# A minibinder against lectin BRA-3, one side chain at a time

A loop tyrosine marked the binding site on BRA-3, a lectin from the barnacle Megabalanus rosa. Nearby lay an arginine and a helix bearing an aspartate and several nonpolar side chains.

Target sequence: TCPGNLDWQEYDGHCYWASTYQVRWNDAQLACQTVHPGAYLATIQSQLENAFISETVSNNRLWIGLNDIDLEGHYVWSNGEATDFTYWSSNNPNNWENQDCGVVNYDTVTGQWDDDDCNKNKNFLCKMPIIGCPPCGI

Starting binder: QHLSPNARNREEQAEFARYLRANMTALGWVITPADDALYQRLLRRVLNAPDDDVDEPVEAMREIMLLLLRKFKEHEEREARRHRHHQ

Computed backbone of the complex, before any changes:
Amino acid sequence: TCPGNLDWQEYDGHCYWASTYQVRWNDAQLACQTVHPGAYLATIQSQLENAFISETVSNNRLWIGLNDIDLEGHYVWSNGEATDFTYWSSNNPNNWENQDCGVVNYDTVTGQWDDDDCNKNKNFLCKMPIIGCPPCGI
Amino acid sequence: QHLSPNARNREEQAEFARYLRANMTALGWVITPADDALYQRLLRRVLNAPDDDVDEPVEAMREIMLLLLRKFKEHEEREARRHRHHQ
Repeated sequence: TCPGNLDWQEYDGHCYWASTYQVRWNDAQLACQTVHPGAYLATIQSQLENAFISETVSNNRLWIGLNDIDLEGHYVWSNGEATDFTYWSSNNPNNWENQDCGVVNYDTVTGQWDDDDCNKNKNFLCKMPIIGCPPCGI
Repeated sequence: QHLSPNARNREEQAEFARYLRANMTALGWVITPADDALYQRLLRRVLNAPDDDVDEPVEAMREIMLLLLRKFKEHEEREARRHRHHQ
């Protein structure tokens, strides 16, 4: 089960927690790791998962793990998961010359994503598996 | 009662920092007095930041998280060495 000491929400073998405060994307990544060694900025791999997040966890605009920090225009999940599913809102990603990071619930009706400057402050979404990986090497 | 949005964010950041430390303590980590002093200085930087300096509390929070994460990882490594034998 999910930890009981934050407002984690369970879906399909994973736990989700949306922050109540805003930070830059890199600090959001760090915050998730700090909450739990198995936690990371959320990946989203299906429209059903996206709907759970937007309808059940939070309707706020939230940093997620999607970013093009290492190679501009090439979006990856920060935890290394495959990027086969995307749910961008119209005209996105709108890749500027700076580093861009993914934001879920840009369209608050659909839960669709936008990209934004990773240095802006936003709430963020942490995800972790219920059966965590070992704390090291993974 | 009538905190600005920035002041409210600083209070929420401080609450999260206290949660992080408490959670690590519950998992068995005992903070040293030196680390506690550093943690407390950083927490004051969050709370006392000028209202128009949105970056200062963010930077202080980053340093808090790095401190806690690094020290907790060191604690877990020491605990693992004490309890493990070569296979």

The binder faced this site with helices 1 and 3, resting Gln13 and Phe16 against the target's Tyr21. Each variant was compared with the template, meaning the best design up to that point. All structures and outcomes were computed predictions, not laboratory measurements.

## 1. M65V

Met65, in binder helix 3, lay against target Leu30 and Ala31. The M65V variant's predicted interaction lost strength against the template. No reliable binding pose emerged; valine was probably too short to reach the target helix.

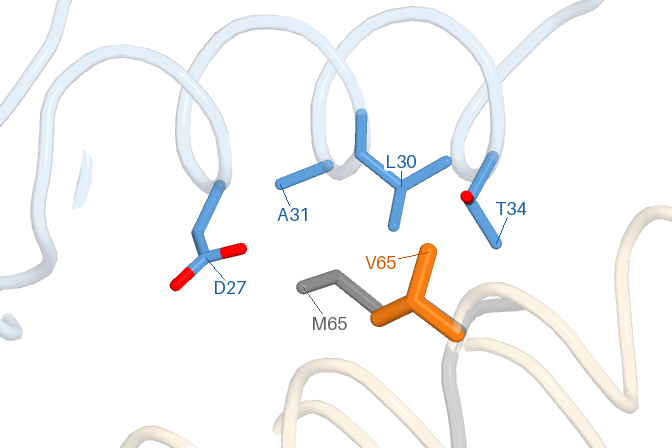
M65V laid onto the template's pose, with the old side chain gray, the new one orange, and target Asp27, Leu30, Ala31 and Thr34 blue. The close-ups each come from a single predicted structure, whose polar contacts are dashed; a bond that most other predictions lack is treated as absent in the text.

## 2. L20T

Leu20, in binder helix 1, touched target Thr34 and Val35. With L20T, the modelled complex seemed more loosely bound. The binder could not be placed with confidence, suggesting that small, polar threonine replaced leucine's packing poorly.

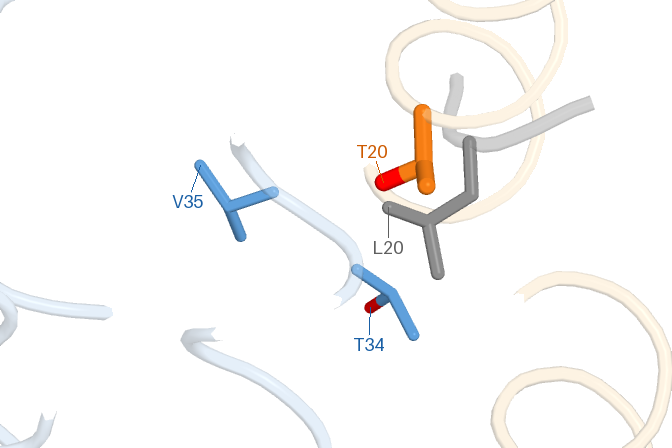
L20T beside target Thr34 and Val35.

## 3. E59Y

E59Y replaced a helix 3 glutamate that formed a salt bridge with target Arg24. Predicted binding moved in neither direction, and the template stayed. Tyrosine made no consistent contact, so that particular bridge apparently contributed little.

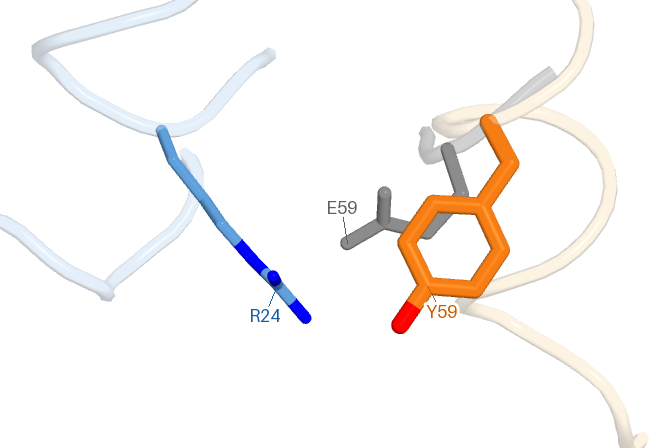
E59Y beside target Arg24.

## 4. L69Y

Leu69, in binder helix 3, leaned on target Gln33. The L69Y variant's computed binding was weaker than the template's. Its pose was uncertain; the larger ring may have fitted poorly against the target helix.

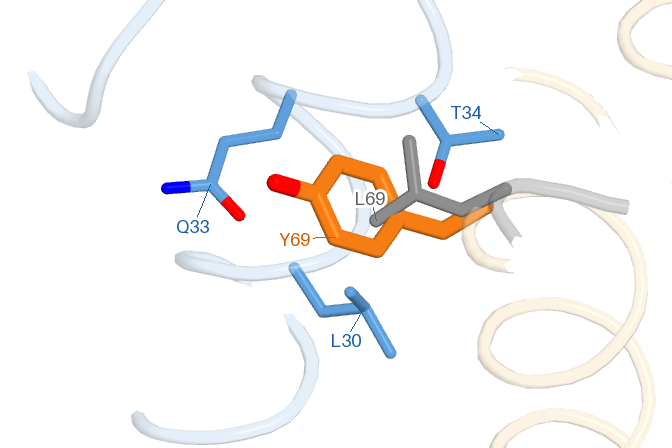
L69Y with target Leu30, Gln33 and Thr34.

## 5. F72R

F72R changed a helix 3 phenylalanine that had no regular target partner. The prediction was an improvement, and this variant became the template. Arg72 hydrogen-bonded to the backbone of target Gln33 and Thr34 and touched Pro37. Carbonyls near a helix's end often lack partners, which probably suited arginine's hydrogen-bond donors.

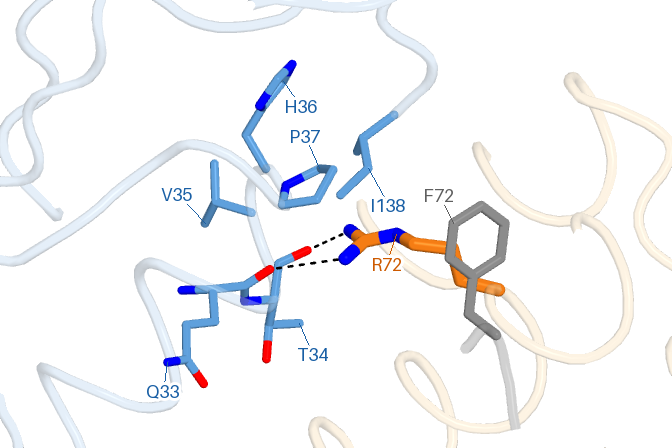
F72R with target Gln33, Thr34, Pro37 and their neighbours.

## 6. N9Q and L20R

In binder helix 1, Asn9 hydrogen-bonded to the backbone of target Gln22, while Leu20 now touched target Ile138. Once N9Q and L20R were in the sequence, expected affinity was far lower. No dependable pose remained. A charge in nonpolar surroundings or a displaced hydrogen bond could have been responsible, but the mutations were not separated.

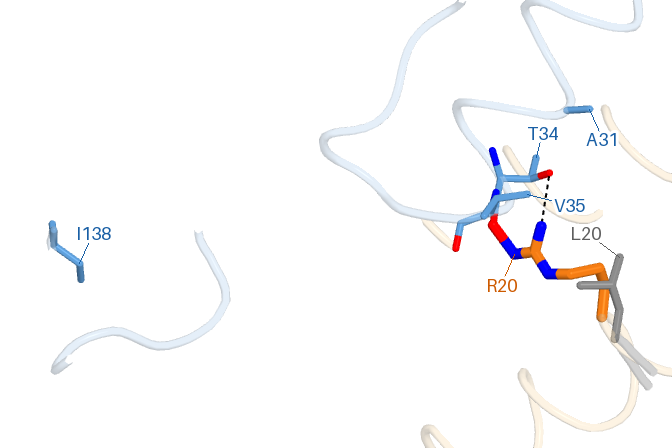
L20R with target Ala31, Thr34, Val35 and Ile138.

## 7. L66A

Leu66, in binder helix 3, met target Leu30. The L66A variant's modelled interaction lost strength. Alanine kept no lasting contact, probably because a lone methyl group could not span the gap.

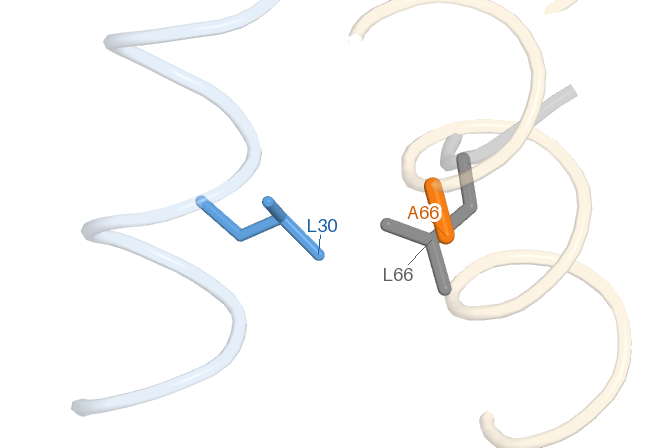
L66A beside target Leu30.

## 8. M61L

Met61, in binder helix 3, had no persistent target contact. With M61L, the predicted complex seemed far more tightly bound, and the mutation was kept. Leu61 settled against target Tyr21, and binder Leu69 against target Gln33. Leucine, branched and less flexible than methionine, plausibly offered the aromatic ring a steadier nonpolar surface.

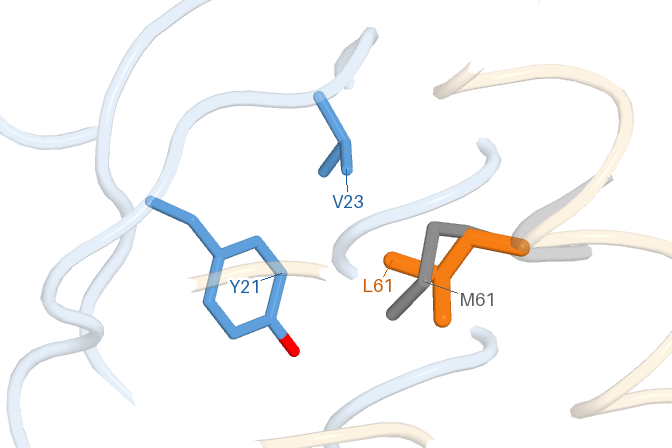
M61L with target Tyr21 and Val23.

## 9. E59D

E59D shortened binder Glu59, which by now only grazed target Arg24. Computed binding moved upward, giving a new template. Asp59 formed a salt bridge with Arg24, and binder Val58 gained contact with target Asp27. The shorter side chain may have positioned the same charge better.

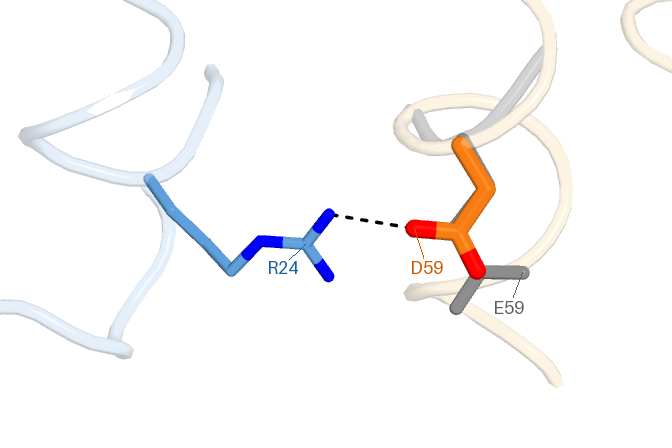
E59D beside target Arg24.

## 10. D59Y

D59Y replaced the aspartate paired with target Arg24. This variant's predicted binding was weaker than the template's. Tyrosine touched and hydrogen-bonded to Arg24, but binder Val58 lost its contacts with target Arg24 and Asp27. A neutral ring could apparently match glutamate here, but not a well-placed aspartate.

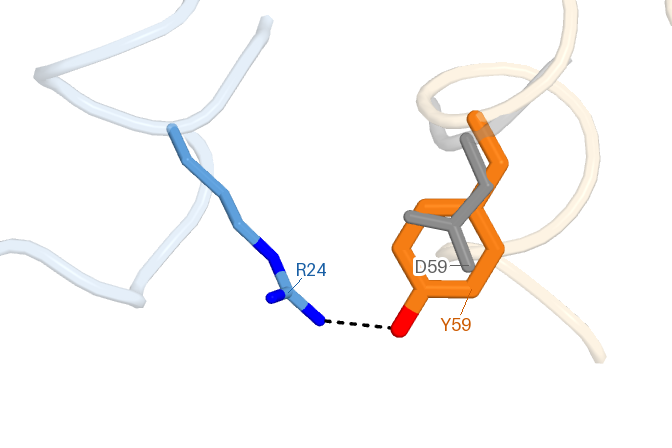
D59Y beside target Arg24.

## 11. F16V

F16V removed a helix 1 ring that rested on target Tyr21 and Val35. The prediction was a large regression from the template. Of those partners, valine kept only Tyr21, suggesting that phenylalanine's size was needed to link the target's loop and helix.

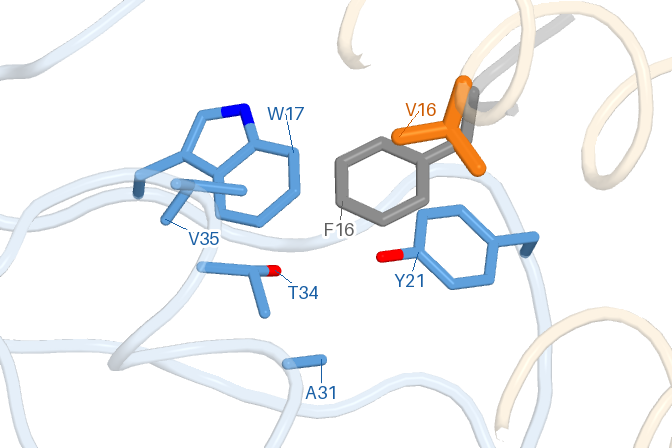
F16V with target Trp17, Tyr21, Ala31, Thr34 and Val35.

## 12. L68T

Leu68, in binder helix 3, contacted target Thr34. Once L68T was in place, expected affinity was essentially unchanged, and leucine stayed. Threonine made the same contact, which seemingly required little bulk.

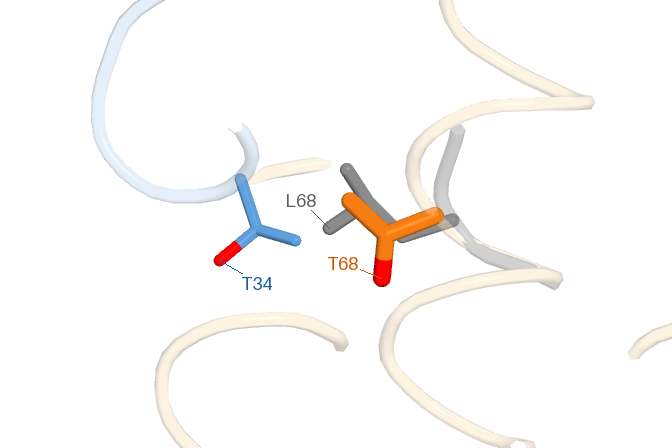
L68T beside target Thr34.

## 13. E12L and L20M

In binder helix 1, Glu12 hydrogen-bonded to target Thr20 and lay against it and Tyr21, while binder Leu20 touched target Thr34. With E12L and L20M together, the predicted interaction gained strength, and both entered the template.

Leu12 kept the packing without the hydrogen bond, while Met20 only brushed target Thr34 and Ile138. Binder Tyr19 gained hydrogen bonds to the backbone of target Asn5 and Ile138. A nonpolar neighbour may have suited Tyr21, but neither mutation could be credited alone.

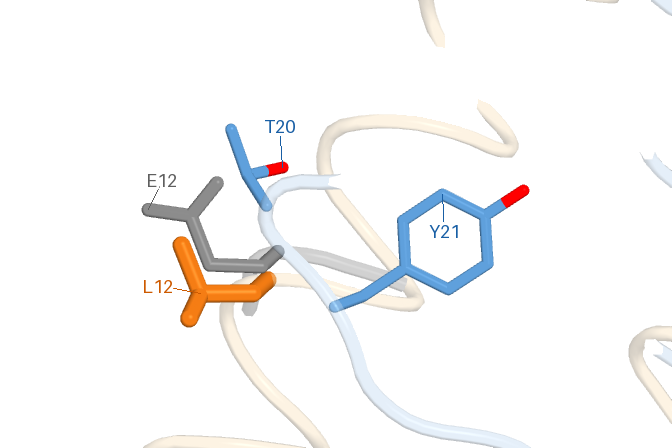
E12L with target Thr20 and Tyr21.

## 14. R72V

Binder Arg72 hydrogen-bonded to the backbone of target Gln33 and Thr34. With R72V, the modelled complex seemed far more loosely bound. Valine found no stable contact, and binder Tyr19 lost its hold on target Ile138. Like the original phenylalanine, valine lacked side-chain donors, which probably explained the loss.

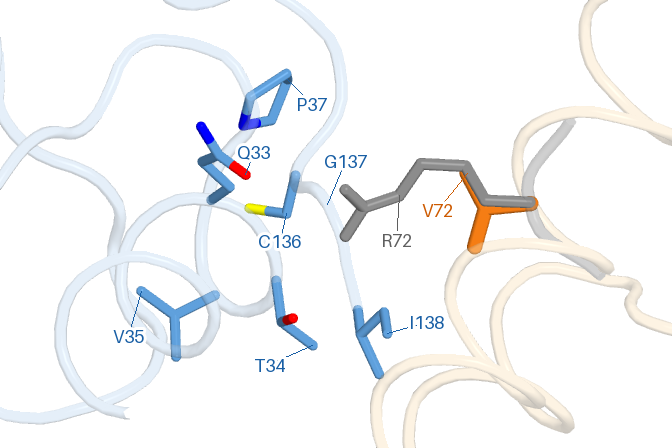
R72V with target Gln33, Thr34, Pro37, Ile138 and their neighbours.

## 15. V54L

V54L altered a binder loop residue whose backbone hydrogen-bonded to target Asn121. Predicted binding held level, and valine stayed. Leucine only skimmed Asn121, so the hydrogen bond seemed to matter little.

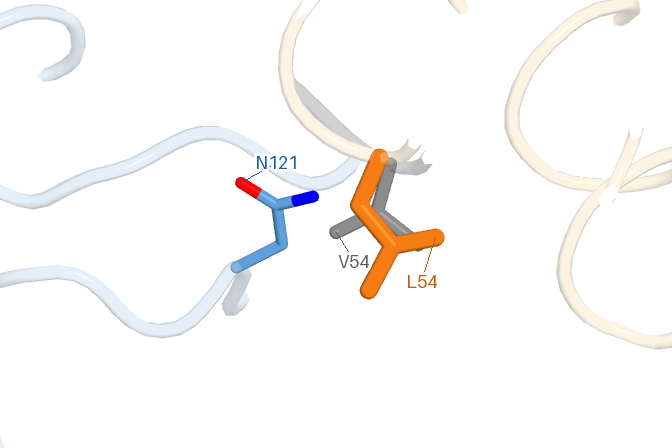
V54L beside target Asn121.

## 16. V58W

Val58, in binder helix 3, nestled among target Val23, Arg24 and Asp27. The V58W variant's computed binding was far weaker than the template's. No convincing pose was found, most likely because tryptophan overfilled the space.

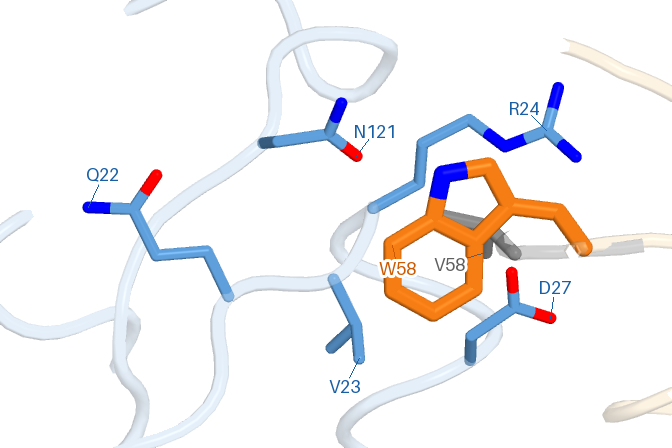
V58W with target Gln22, Val23, Arg24, Asp27 and Asn121.

## 17. L61P

L61P replaced the binder leucine resting on target Tyr21. The prediction was a steep regression. Proline made no consistent contact, and binder Asp55 lost its salt bridge to target Arg24. Lacking a backbone amide hydrogen, proline probably distorted helix 3 besides removing the packing.

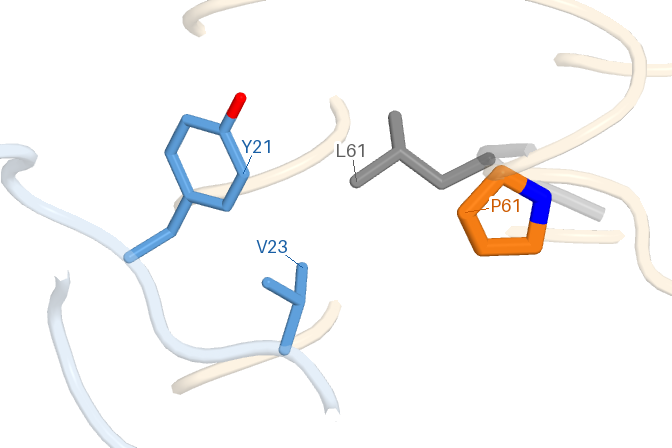
L61P with target Tyr21 and Val23.

## 18. L68F

Binder Leu68 now touched target Thr34 and Ile138. Once L68F was introduced, expected affinity was about the same, so leucine remained. Phenylalanine kept only Thr34, and other binder contacts with Ile138 also disappeared. New packing elsewhere, on target Asp27, Gln33 and Pro37, may have compensated.

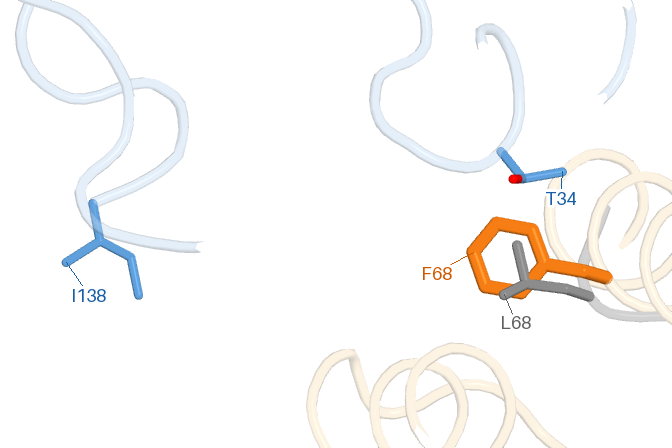
L68F with target Thr34 and Ile138.

## What the target wanted from a binder

Variant 13 was the best overall, with predicted binding far stronger than the starting design's. It carried E12L, L20M, E59D, M61L and F72R.

Final binder: QHLSPNARNRELQAEFARYMRANMTALGWVITPADDALYQRLLRRVLNAPDDDVDEPVDALREIMLLLLRKRKEHEEREARRHRHHQ

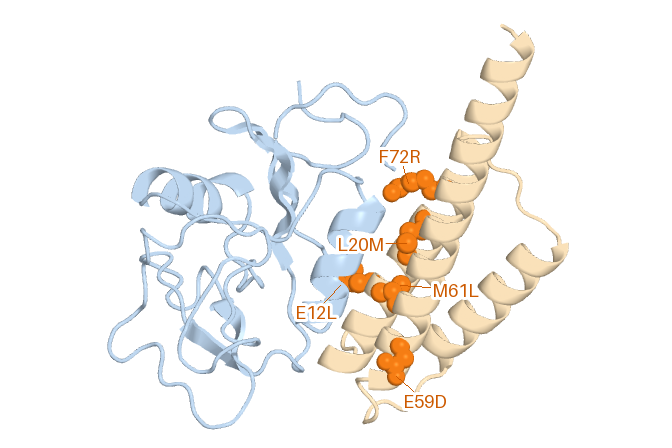
The final complex, with the target pale blue, the binder pale orange, and side chains changed from the start as orange spheres.

The predictions favored nonpolar packing around target Tyr21, with a large ring at binder position 16 and leucine at 61. Leucine at 12 was favored together with methionine at 20. Along the target helix, they preferred aliphatic side chains with enough reach: binder Met65, Leu66 and Leu69.

They also favored two polar anchors on the binder: aspartate at 59 for target Arg24, and arginine at 72 for the backbone of target Gln33 and Thr34. Binder positions 54 and 68 tolerated the substitutions tried.

The predictions argued against shrinking binder positions 16, 65 or 66, placing bulky rings at 58 or 69, putting proline at 61, or removing the hydrogen-bond donors at 72. Polar residues at binder position 20 also looked unfavorable, although arginine was tried there only alongside another mutation.